# Antibody Fv design against a bacterial DUF433 domain-containing protein

Target, a bacterial DUF433 domain-containing protein: MPDELMTREVERLIAGLGAGIESSPEVCGGEPCVAGTRITVRTLEQYRRQGLTEAQLLDAYPALRATDLVNAWAYVAAHPGEVERLIREDEEA

Starting Fv: VH: EVQLVESGGGVVQPGGSLRLSCAASGFTISEDPMHWVRQAPGKGLEWVSVISRSGLYIYYADSVKGRFSISRDDSKNSLYLQMNSLRTEDTALYYCAKTDPDLYDEYSDPDFALDVWGQGTTVTVSS VL: QSVLTQPPSASGTPGQRVTISCSGSSSRSGGYEFNWYQQLPGTAPKLLIYSNNKRPSGVPDRFSGSKSGTSASLAISGLQSEDEADYYCAANPELFVGVFGGGTKLTVL

Co-folded model of the target and the binder:
Amino acid sequence: MPDELMTREVERLIAGLGAGIESSPEVCGGEPCVAGTRITVRTLEQYRRQGLTEAQLLDAYPALRATDLVNAWAYVAAHPGEVERLIREDEEA
Amino acid sequence: EVQLVESGGGVVQPGGSLRLSCAASGFTISEDPMHWVRQAPGKGLEWVSVISRSGLYIYYADSVKGRFSISRDDSKNSLYLQMNSLRTEDTALYYCAKTDPDLYDEYSDPDFALDVWGQGTTVTVSS
Amino acid sequence: QSVLTQPPSASGTPGQRVTISCSGSSSRSGGYEFNWYQQLPGTAPKLLIYSNNKRPSGVPDRFSGSKSGTSASLAISGLQSEDEADYYCAANPELFVGVFGGGTKLTVL
Repeated sequence: MPDELMTREVERLIAGLGAGIESSPEVCGGEPCVAGTRITVRTLEQYRRQGLTEAQLLDAYPALRATDLVNAWAYVAAHPGEVERLIREDEEA
Repeated sequence: EVQLVESGGGVVQPGGSLRLSCAASGFTISEDPMHWVRQAPGKGLEWVSVISRSGLYIYYADSVKGRFSISRDDSKNSLYLQMNSLRTEDTALYYCAKTDPDLYDEYSDPDFALDVWGQGTTVTVSS
Repeated sequence: QSVLTQPPSASGTPGQRVTISCSGSSSRSGGYEFNWYQQLPGTAPKLLIYSNNKRPSGVPDRFSGSKSGTSASLAISGLQSEDEADYYCAANPELFVGVFGGGTKLTVL
């Protein structure tokens, strides 16, 4: 299988298994966040766009594991429009 | 009970050096990012420096970059600020500060929310 | 480095509502999380508001915070004489990196 097809297949499997990302009105205001935390996918993606490394993010957030970041990036790849909208709304609010 | 106690302040001449200490109790100092904040007489608060939990990520305000060095000794549960090439504008009360984990659970976003402060130690740089 | 601008002073009479503004000049960072500190004369700063609008335990609910874009506001309702203090906004425009506003001296008339 070409590497691009393999990567997409892994992302679909992660999403289909409940991928460690949740939306709960009580915790994240309905935004997707790392399951069991209040850390939103939007915030992690904003930091990634600012150039922060995964090592810096893991240092900053004691509750994160490396797999949580894999799940967050898979969510971004699968829901780019939603994540872009959430970033725009946060920056304009 | 989480406490921070600064020491090592004093009077020095411009160009001199001084090392500030911050003794931590009630928590392990490597569990949280640690900050230095200063306040010149009659002036506002100025953030100075931070060291991350791992100790690998260290940042300084532009006003002190290249002259000050933050460090931590985990075996002594203490934070330090080495101040070199001191200038009169470095005259201030120096605080160490952090976020108390009991205020925020470990699952919250990391904030610049300093709710644990020491009493401060005074540095006077004068000729 | 980012700058947070506050008015140098504010005033009110007991029982009134006072607001203190904080304007960020943030460039390309994501949204700020704003914090507020109260500093009584001769004391260390005390955290008053965190995460834009949350109060630590022990802070009265007459203190409230809000955010709009890169700006924040601290509101003090039911103003009391002991509220006379300096107030600082603060933010972390980058992960770990902090910045304080210039401070606002609140006088209770």

Every structure here was predicted, and each binding outcome was scored from those models rather than measured.

## CDR-H2 and CDR-H3 around target Asp59 and Arg38

The first candidate, VH Ser108Gly (numbered sequentially along each chain), was predicted to weaken binding relative to the starting design, which served as the reference. The serine had only grazed target Arg38 and Tyr61, and the variant could not be placed reliably. With so little contact to lose, added flexibility in CDR-H3 was a plausible cause.

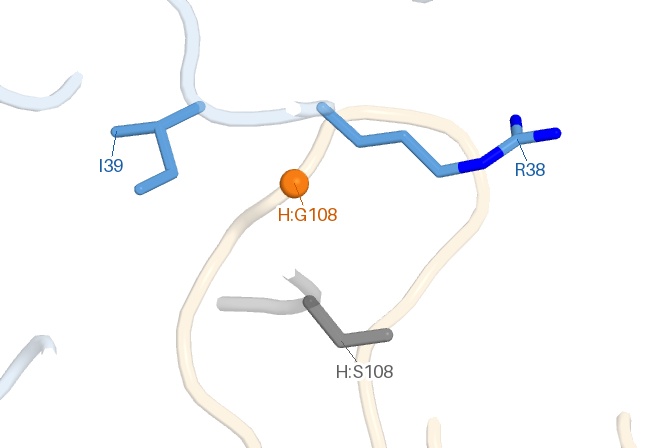
VH Ser108Gly near target Arg38 and Ile39, with the old side chain in gray, the new one in orange and target residues in blue. Here and below, any dashes link polar atoms that lie close in one sampled model; the discussion ignores those that don't recur across predictions.

With VH Ser52Lys + Asp105Phe + Pro110Phe, the modelled interaction got weaker. In the reference, Ser52 hydrogen-bonded to target Asp59, Asp105 formed a salt bridge with target Arg38, and Pro110 rested on target Ala60 and Tyr61. All three replacements were bulkier, but no dependable arrangement emerged and none could be singled out.

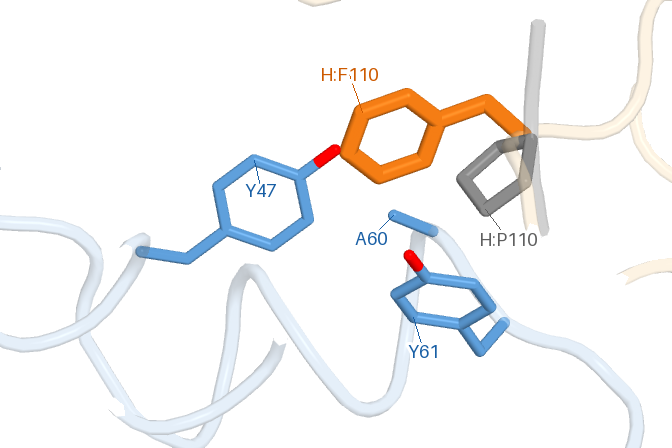
VH Pro110Phe beside target Tyr47, Ala60 and Tyr61.

VH Ser52Thr alone was expected to reduce affinity. Threonine retained the hydroxyl that serine offered to target Asp59, yet the binding mode became uncertain. Its extra methyl group may have been awkward in this closely fitted turn.

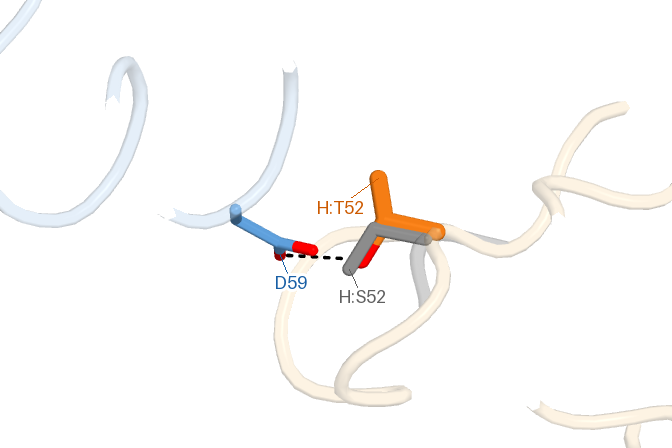
VH Ser52Thr next to target Asp59.

VH Arg53Tyr was predicted to impair binding severely. The arginine had hydrogen-bonded to the backbone of target Leu58 and Asp59 and lain against Pro62, while its own backbone also bonded to Asp59. The variant's placement was unresolved, but a rigid, neutral ring probably could not replace a long, positive hydrogen-bond donor.

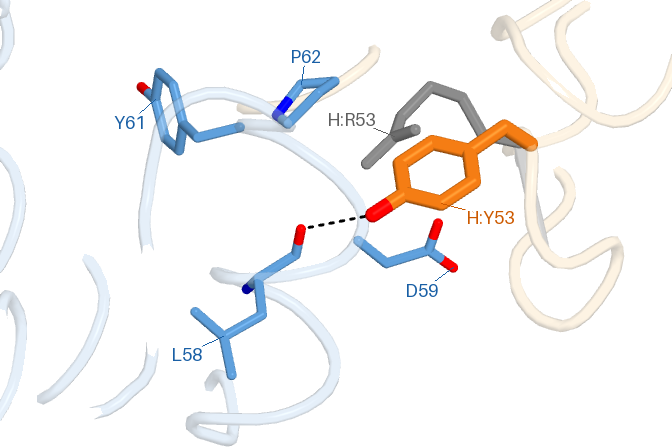
VH Arg53Tyr with target Leu58, Asp59, Tyr61 and Pro62.

The modelled interaction became much weaker with VH Ser54Tyr + Tyr57Pro + Pro110Thr, and the complex was poorly defined. Ser54 had gripped target Asp59 through both backbone and side chain, and Tyr57 had covered target Ala55, Gln56 and Asp59. Crowding the turn, removing the ring or disturbing the Pro110 packing could each have contributed.

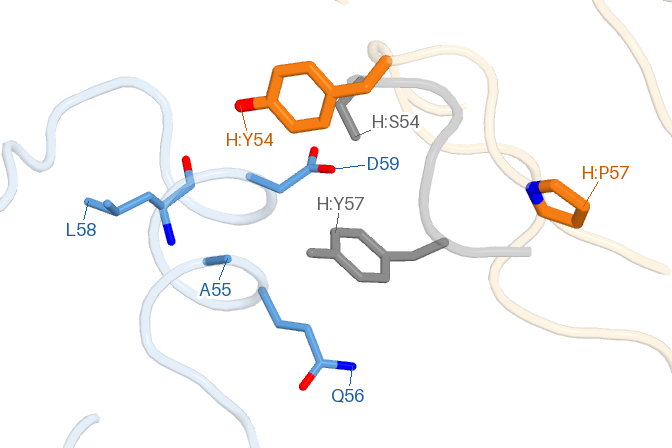
VH Tyr57Pro and Ser54Tyr, overlaid on the earlier pose, near target Ala55, Gln56, Leu58 and Asp59.

VH Ser52Asp + Arg53Tyr + Tyr59Ile was expected to reduce affinity sharply, and gave no trustworthy model. Besides repeating the costly arginine replacement, it introduced a negative charge where serine had bonded to target Asp59, and removed the VH Tyr59 hydroxyl that bonded to target Gln56. Arg53Tyr alone could have accounted for the result.

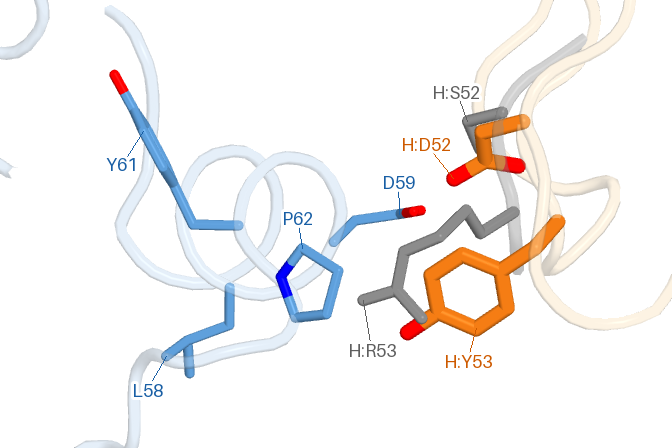
VH Arg53Tyr and Ser52Asp, superimposed on the earlier pose, beside target Leu58, Asp59, Tyr61 and Pro62.

Combining VH Asp105Leu + Ser108Asp with VL Leu95Lys was predicted to weaken binding. Leucine could not reproduce the salt bridge to target Arg38, and lysine brought a charge to where VL Leu95 had nestled against target Tyr47, Leu52 and Ala60. Both were plausible liabilities, though the new contacts could not be established.

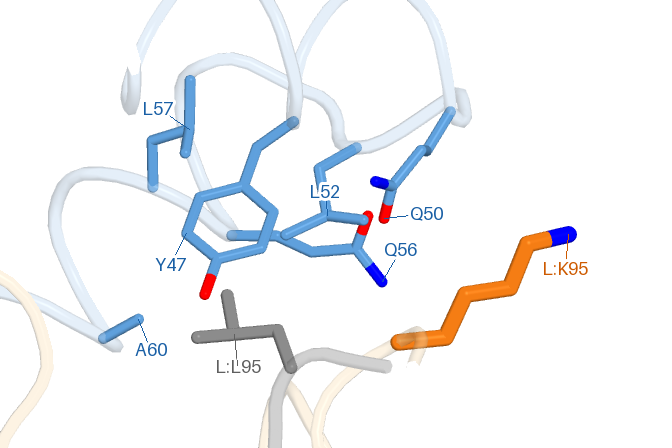
VL Leu95Lys among target Tyr47, Leu52, Leu57 and Ala60.

For VH Tyr107Asp, the modelled interaction was weaker and its geometry uncertain. The tyrosine had lain across target Gly36, Thr37 and Ala63, with a backbone-to-backbone hydrogen bond to Arg38. A short, negative side chain presumably covered that surface poorly. The starting design remained the reference.

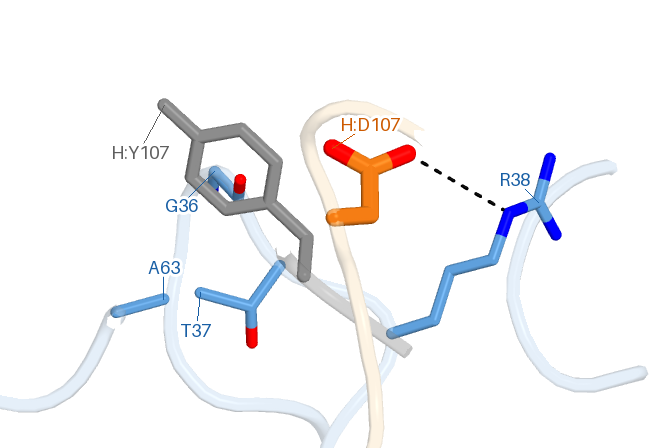
VH Tyr107Asp near target Gly36, Thr37, Arg38 and Ala63.

## CDR-L3 and the surrounding loops

VL Glu94Asn was predicted to strengthen binding, and this candidate became the reference. The glutamate had no persistent contact, and asparagine only brushed target Tyr47 and Gln50. Its neighbours gained packing, however: VL Leu95 against target Leu57, and VL Phe96 against target Gln56. Removing a negative charge may have let the loop settle closer to this acidic protein.

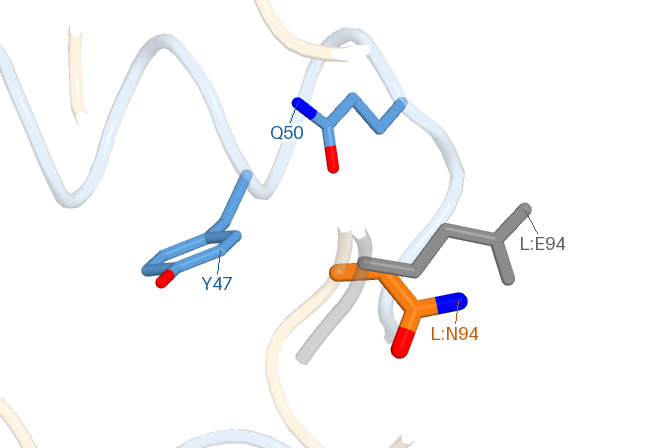
VL Glu94Asn beside target Tyr47 and Gln50.

VH Tyr107Arg left predicted binding essentially unchanged and was not kept. Arginine preserved the backbone bond to target Arg38 and the packing on Thr37, while giving up Ala63. The aromatic ring therefore seemed dispensable, perhaps because a long side chain could cover Thr37 where aspartate could not.

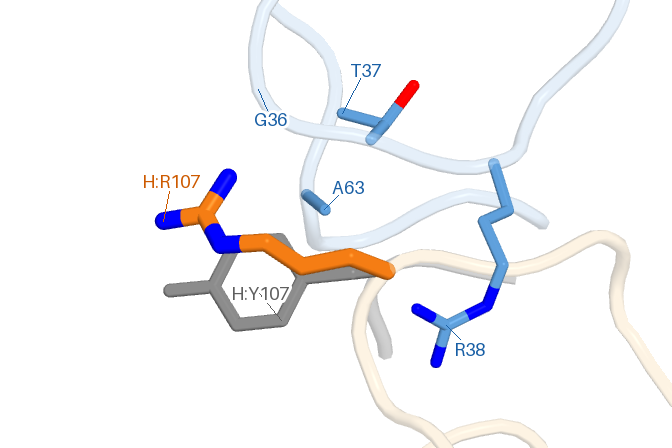
VH Tyr107Arg with target Gly36, Thr37, Arg38 and Ala63.

Expected affinity also stayed about level with VL Phe96Gln, so the reference stood. Glutamine lost the ring's contacts with target Gln56 and Ala60, and VL Leu95 slipped off target Leu57 and Ala60. VH Arg53 gained packing on target Asp59, though that did not clearly explain why the losses cost so little.

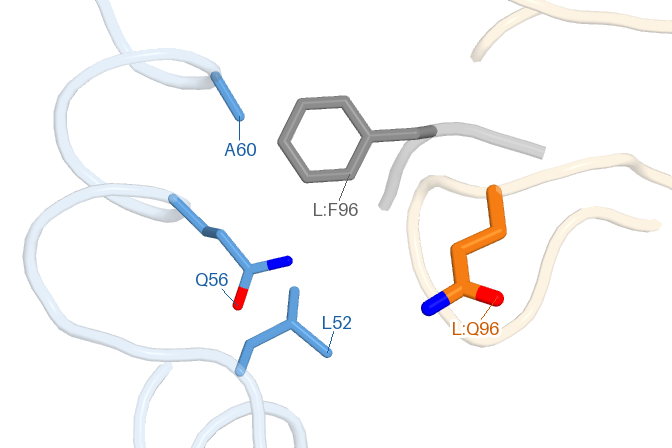
VL Phe96Gln near target Leu52, Gln56 and Ala60.

VH Ser52Thr together with VL Ser29Asn + Phe96Leu was predicted to impair binding. Here threonine kept the hydrogen bond to target Asp59. Asn29 leaned on target Gln50, where serine had only skimmed Gln46 and Glu91, and Leu96 lost the phenylalanine's packing. The earlier result for Ser52Thr made it a suspect, although the changes were not separated here.

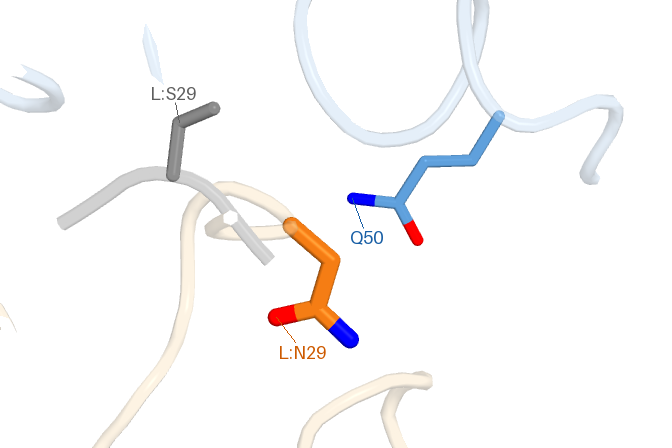
VL Ser29Asn beside target Gln50, with the old binder overlaid on the new pose.

The modelled interaction got far weaker with VH Arg53His, and no reliable complex was obtained. Arginine had still been bonding to target Asp59 and lying against Pro62. Histidine is shorter and mostly uncharged at neutral pH, so, as with tyrosine, the result suggested a need for arginine's reach and charge.

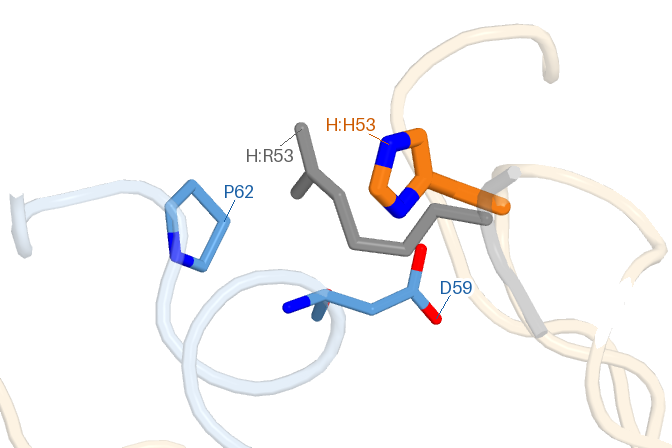
VH Arg53His next to target Asp59 and Pro62.

VL Leu95Pro was expected to enhance affinity and was carried into the reference. Proline kept the packing against target Tyr47, Leu52, Ala60 and Tyr61, losing only Leu57, while VL Asn94 gained contact with target Leu52. Its compact ring probably suited this hydrophobic patch and may have held CDR-L3 in a favorable shape.

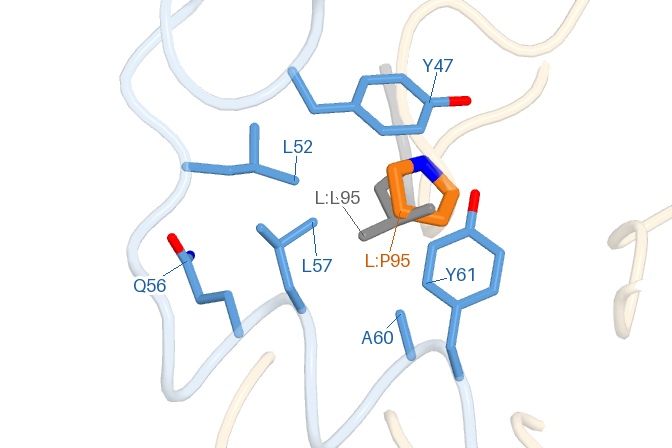
VL Leu95Pro among target Tyr47, Leu52, Leu57, Ala60 and Tyr61.

## CDR-H3 and the VL loops around target Tyr61

VH Asp109Glu made little difference to predicted binding and was set aside. Aspartate had rested against target Tyr61, whereas the longer glutamate made only glancing contact with Tyr61 and Arg38. VH Asp105 regained its salt bridge to target Arg38, but VH Arg53 lost a bond to the target Leu58 backbone, possibly an even trade.

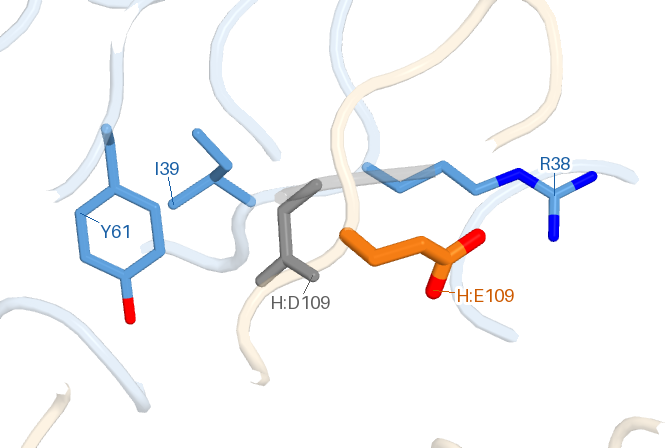
VH Asp109Glu near target Arg38, Ile39 and Tyr61.

VH Asp109Glu combined with VL Glu33Lys + Pro93Leu was predicted to improve binding, and all three changes entered the reference. Glu109 now hydrogen-bonded to target Thr40, including its backbone, and to Thr43, against which it also packed. Lys33 bonded to target Tyr61, where glutamate had made no lasting contact. Leu93 gave up proline's backbone bond to target Gln50, but VL Ser29 formed one.

The gain came despite losing the backbone bond between VH Tyr107 and target Arg38, and the packing of VL Asn94 on target Leu52. Since Asp109Glu alone had been neutral, the VL changes apparently mattered, perhaps by shifting the fit or easing charge repulsion. Their individual shares were unknown.

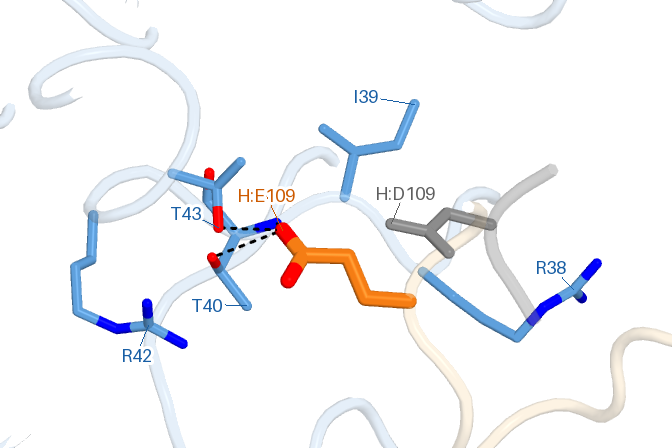
VH Asp109Glu near target Arg38, Thr40, Arg42 and Thr43, with the old binder superimposed on the new pose.

Affinity was expected to fall with VH Pro101Glu + Tyr107Arg + Ser108Gly. Arg107 went beyond tyrosine's faint contact with target Arg38, making a backbone bond with target Cys28 and a salt bridge with Glu31, but it also approached the like-charged Arg42. Positions 101 and 108 still made little or no contact. VH Phe112 gained packing on target Tyr61, while VL Lys67 lost its salt bridge to target Asp90. That loss, repulsion or a looser loop may have outweighed the new contacts.

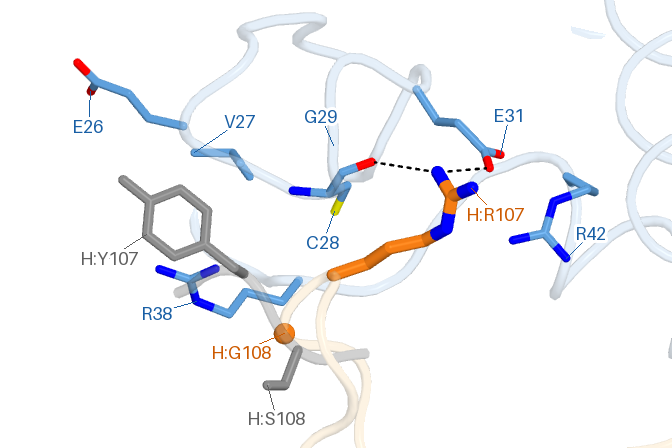
VH Tyr107Arg and Ser108Gly near target Cys28, Glu31, Arg38 and Arg42.

VH Glu106Ala with VL Arg28Gly + Pro95Arg was predicted to weaken binding greatly. Ala106 and Gly28 lost contacts that had been marginal. Arg95 still lay against target Tyr47, Leu52 and Ala60 and bonded to the Ala60 backbone, but it left Tyr61 and the Fv shifted. VL Ser29, Gly30 and Lys67 lost their links to target Gln50, Glu91 and Asp90, respectively. VL Lys33 paired with target Asp90 but came close to Arg42. A large charged residue on the hydrophobic patch was a plausible cause, though it was not tested alone.

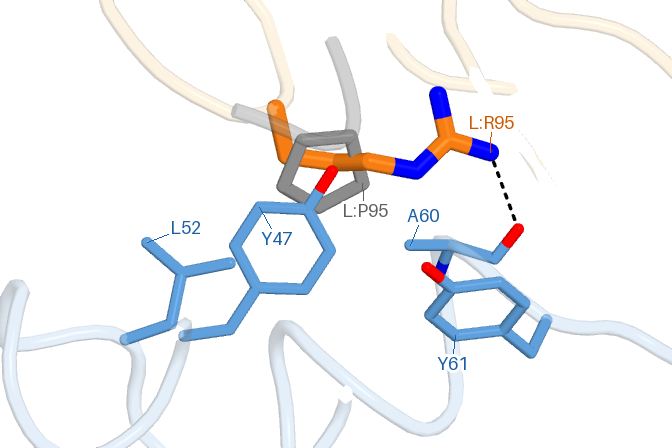
VL Pro95Arg against target Tyr47, Leu52, Ala60 and Tyr61.

## The whole interface

The best design carried VH Asp109Glu and VL Glu33Lys + Pro93Leu + Glu94Asn + Leu95Pro. It was predicted to bind much more strongly than the starting design, with moderate confidence in the modelled interface.

Final Fv: VH: EVQLVESGGGVVQPGGSLRLSCAASGFTISEDPMHWVRQAPGKGLEWVSVISRSGLYIYYADSVKGRFSISRDDSKNSLYLQMNSLRTEDTALYYCAKTDPDLYDEYSEPDFALDVWGQGTTVTVSS VL: QSVLTQPPSASGTPGQRVTISCSGSSSRSGGYKFNWYQQLPGTAPKLLIYSNNKRPSGVPDRFSGSKSGTSASLAISGLQSEDEADYYCAANLNPFVGVFGGGTKLTVL

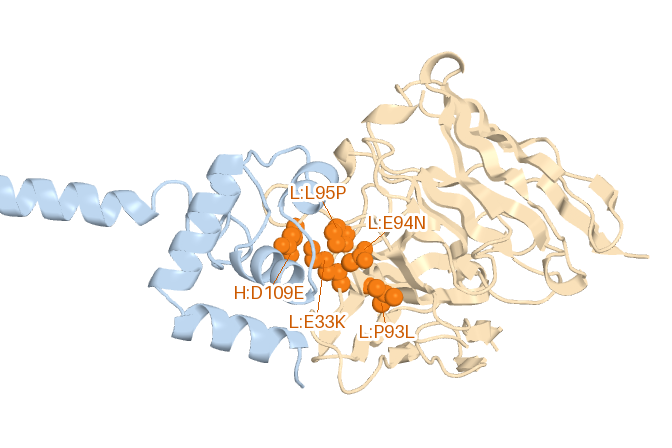
The final complex, with the target in pale blue, the binder in pale orange and side chains that differ from the start as orange spheres.

The predictions favored an intact CDR-H2 around target Asp59: small hydroxyl side chains at VH Ser52 and Ser54, the long, positive VH Arg53 reaching the Asp59 backbone and Pro62, and VH Tyr57 and Tyr59 against target Gln56. The evidence was most direct for Ser52 and Arg53, since the others were changed only in combination.

On the patch formed by target Tyr47, Leu52, Ala60 and Tyr61, the models preferred a compact, nonpolar proline at VL 95, with neutral asparagine at VL 94. VL Phe96 added packing but could be replaced by glutamine. VH Glu109, bonding to target Thr40 and Thr43, and VL Lys33, bonding to target Tyr61, were favored as a set with VL Leu93. The VL Ser29 and Gly30 backbone and framework VL Lys67 secured target Gln50, Glu91 and Asp90, respectively.

The predictions argued against rings at VH 53, threonine at VH 52, aspartate at VH 107 and glycine at VH 108. Less directly, they also disfavored long, positive side chains at VL 95 and positive charges placed close to target Arg42.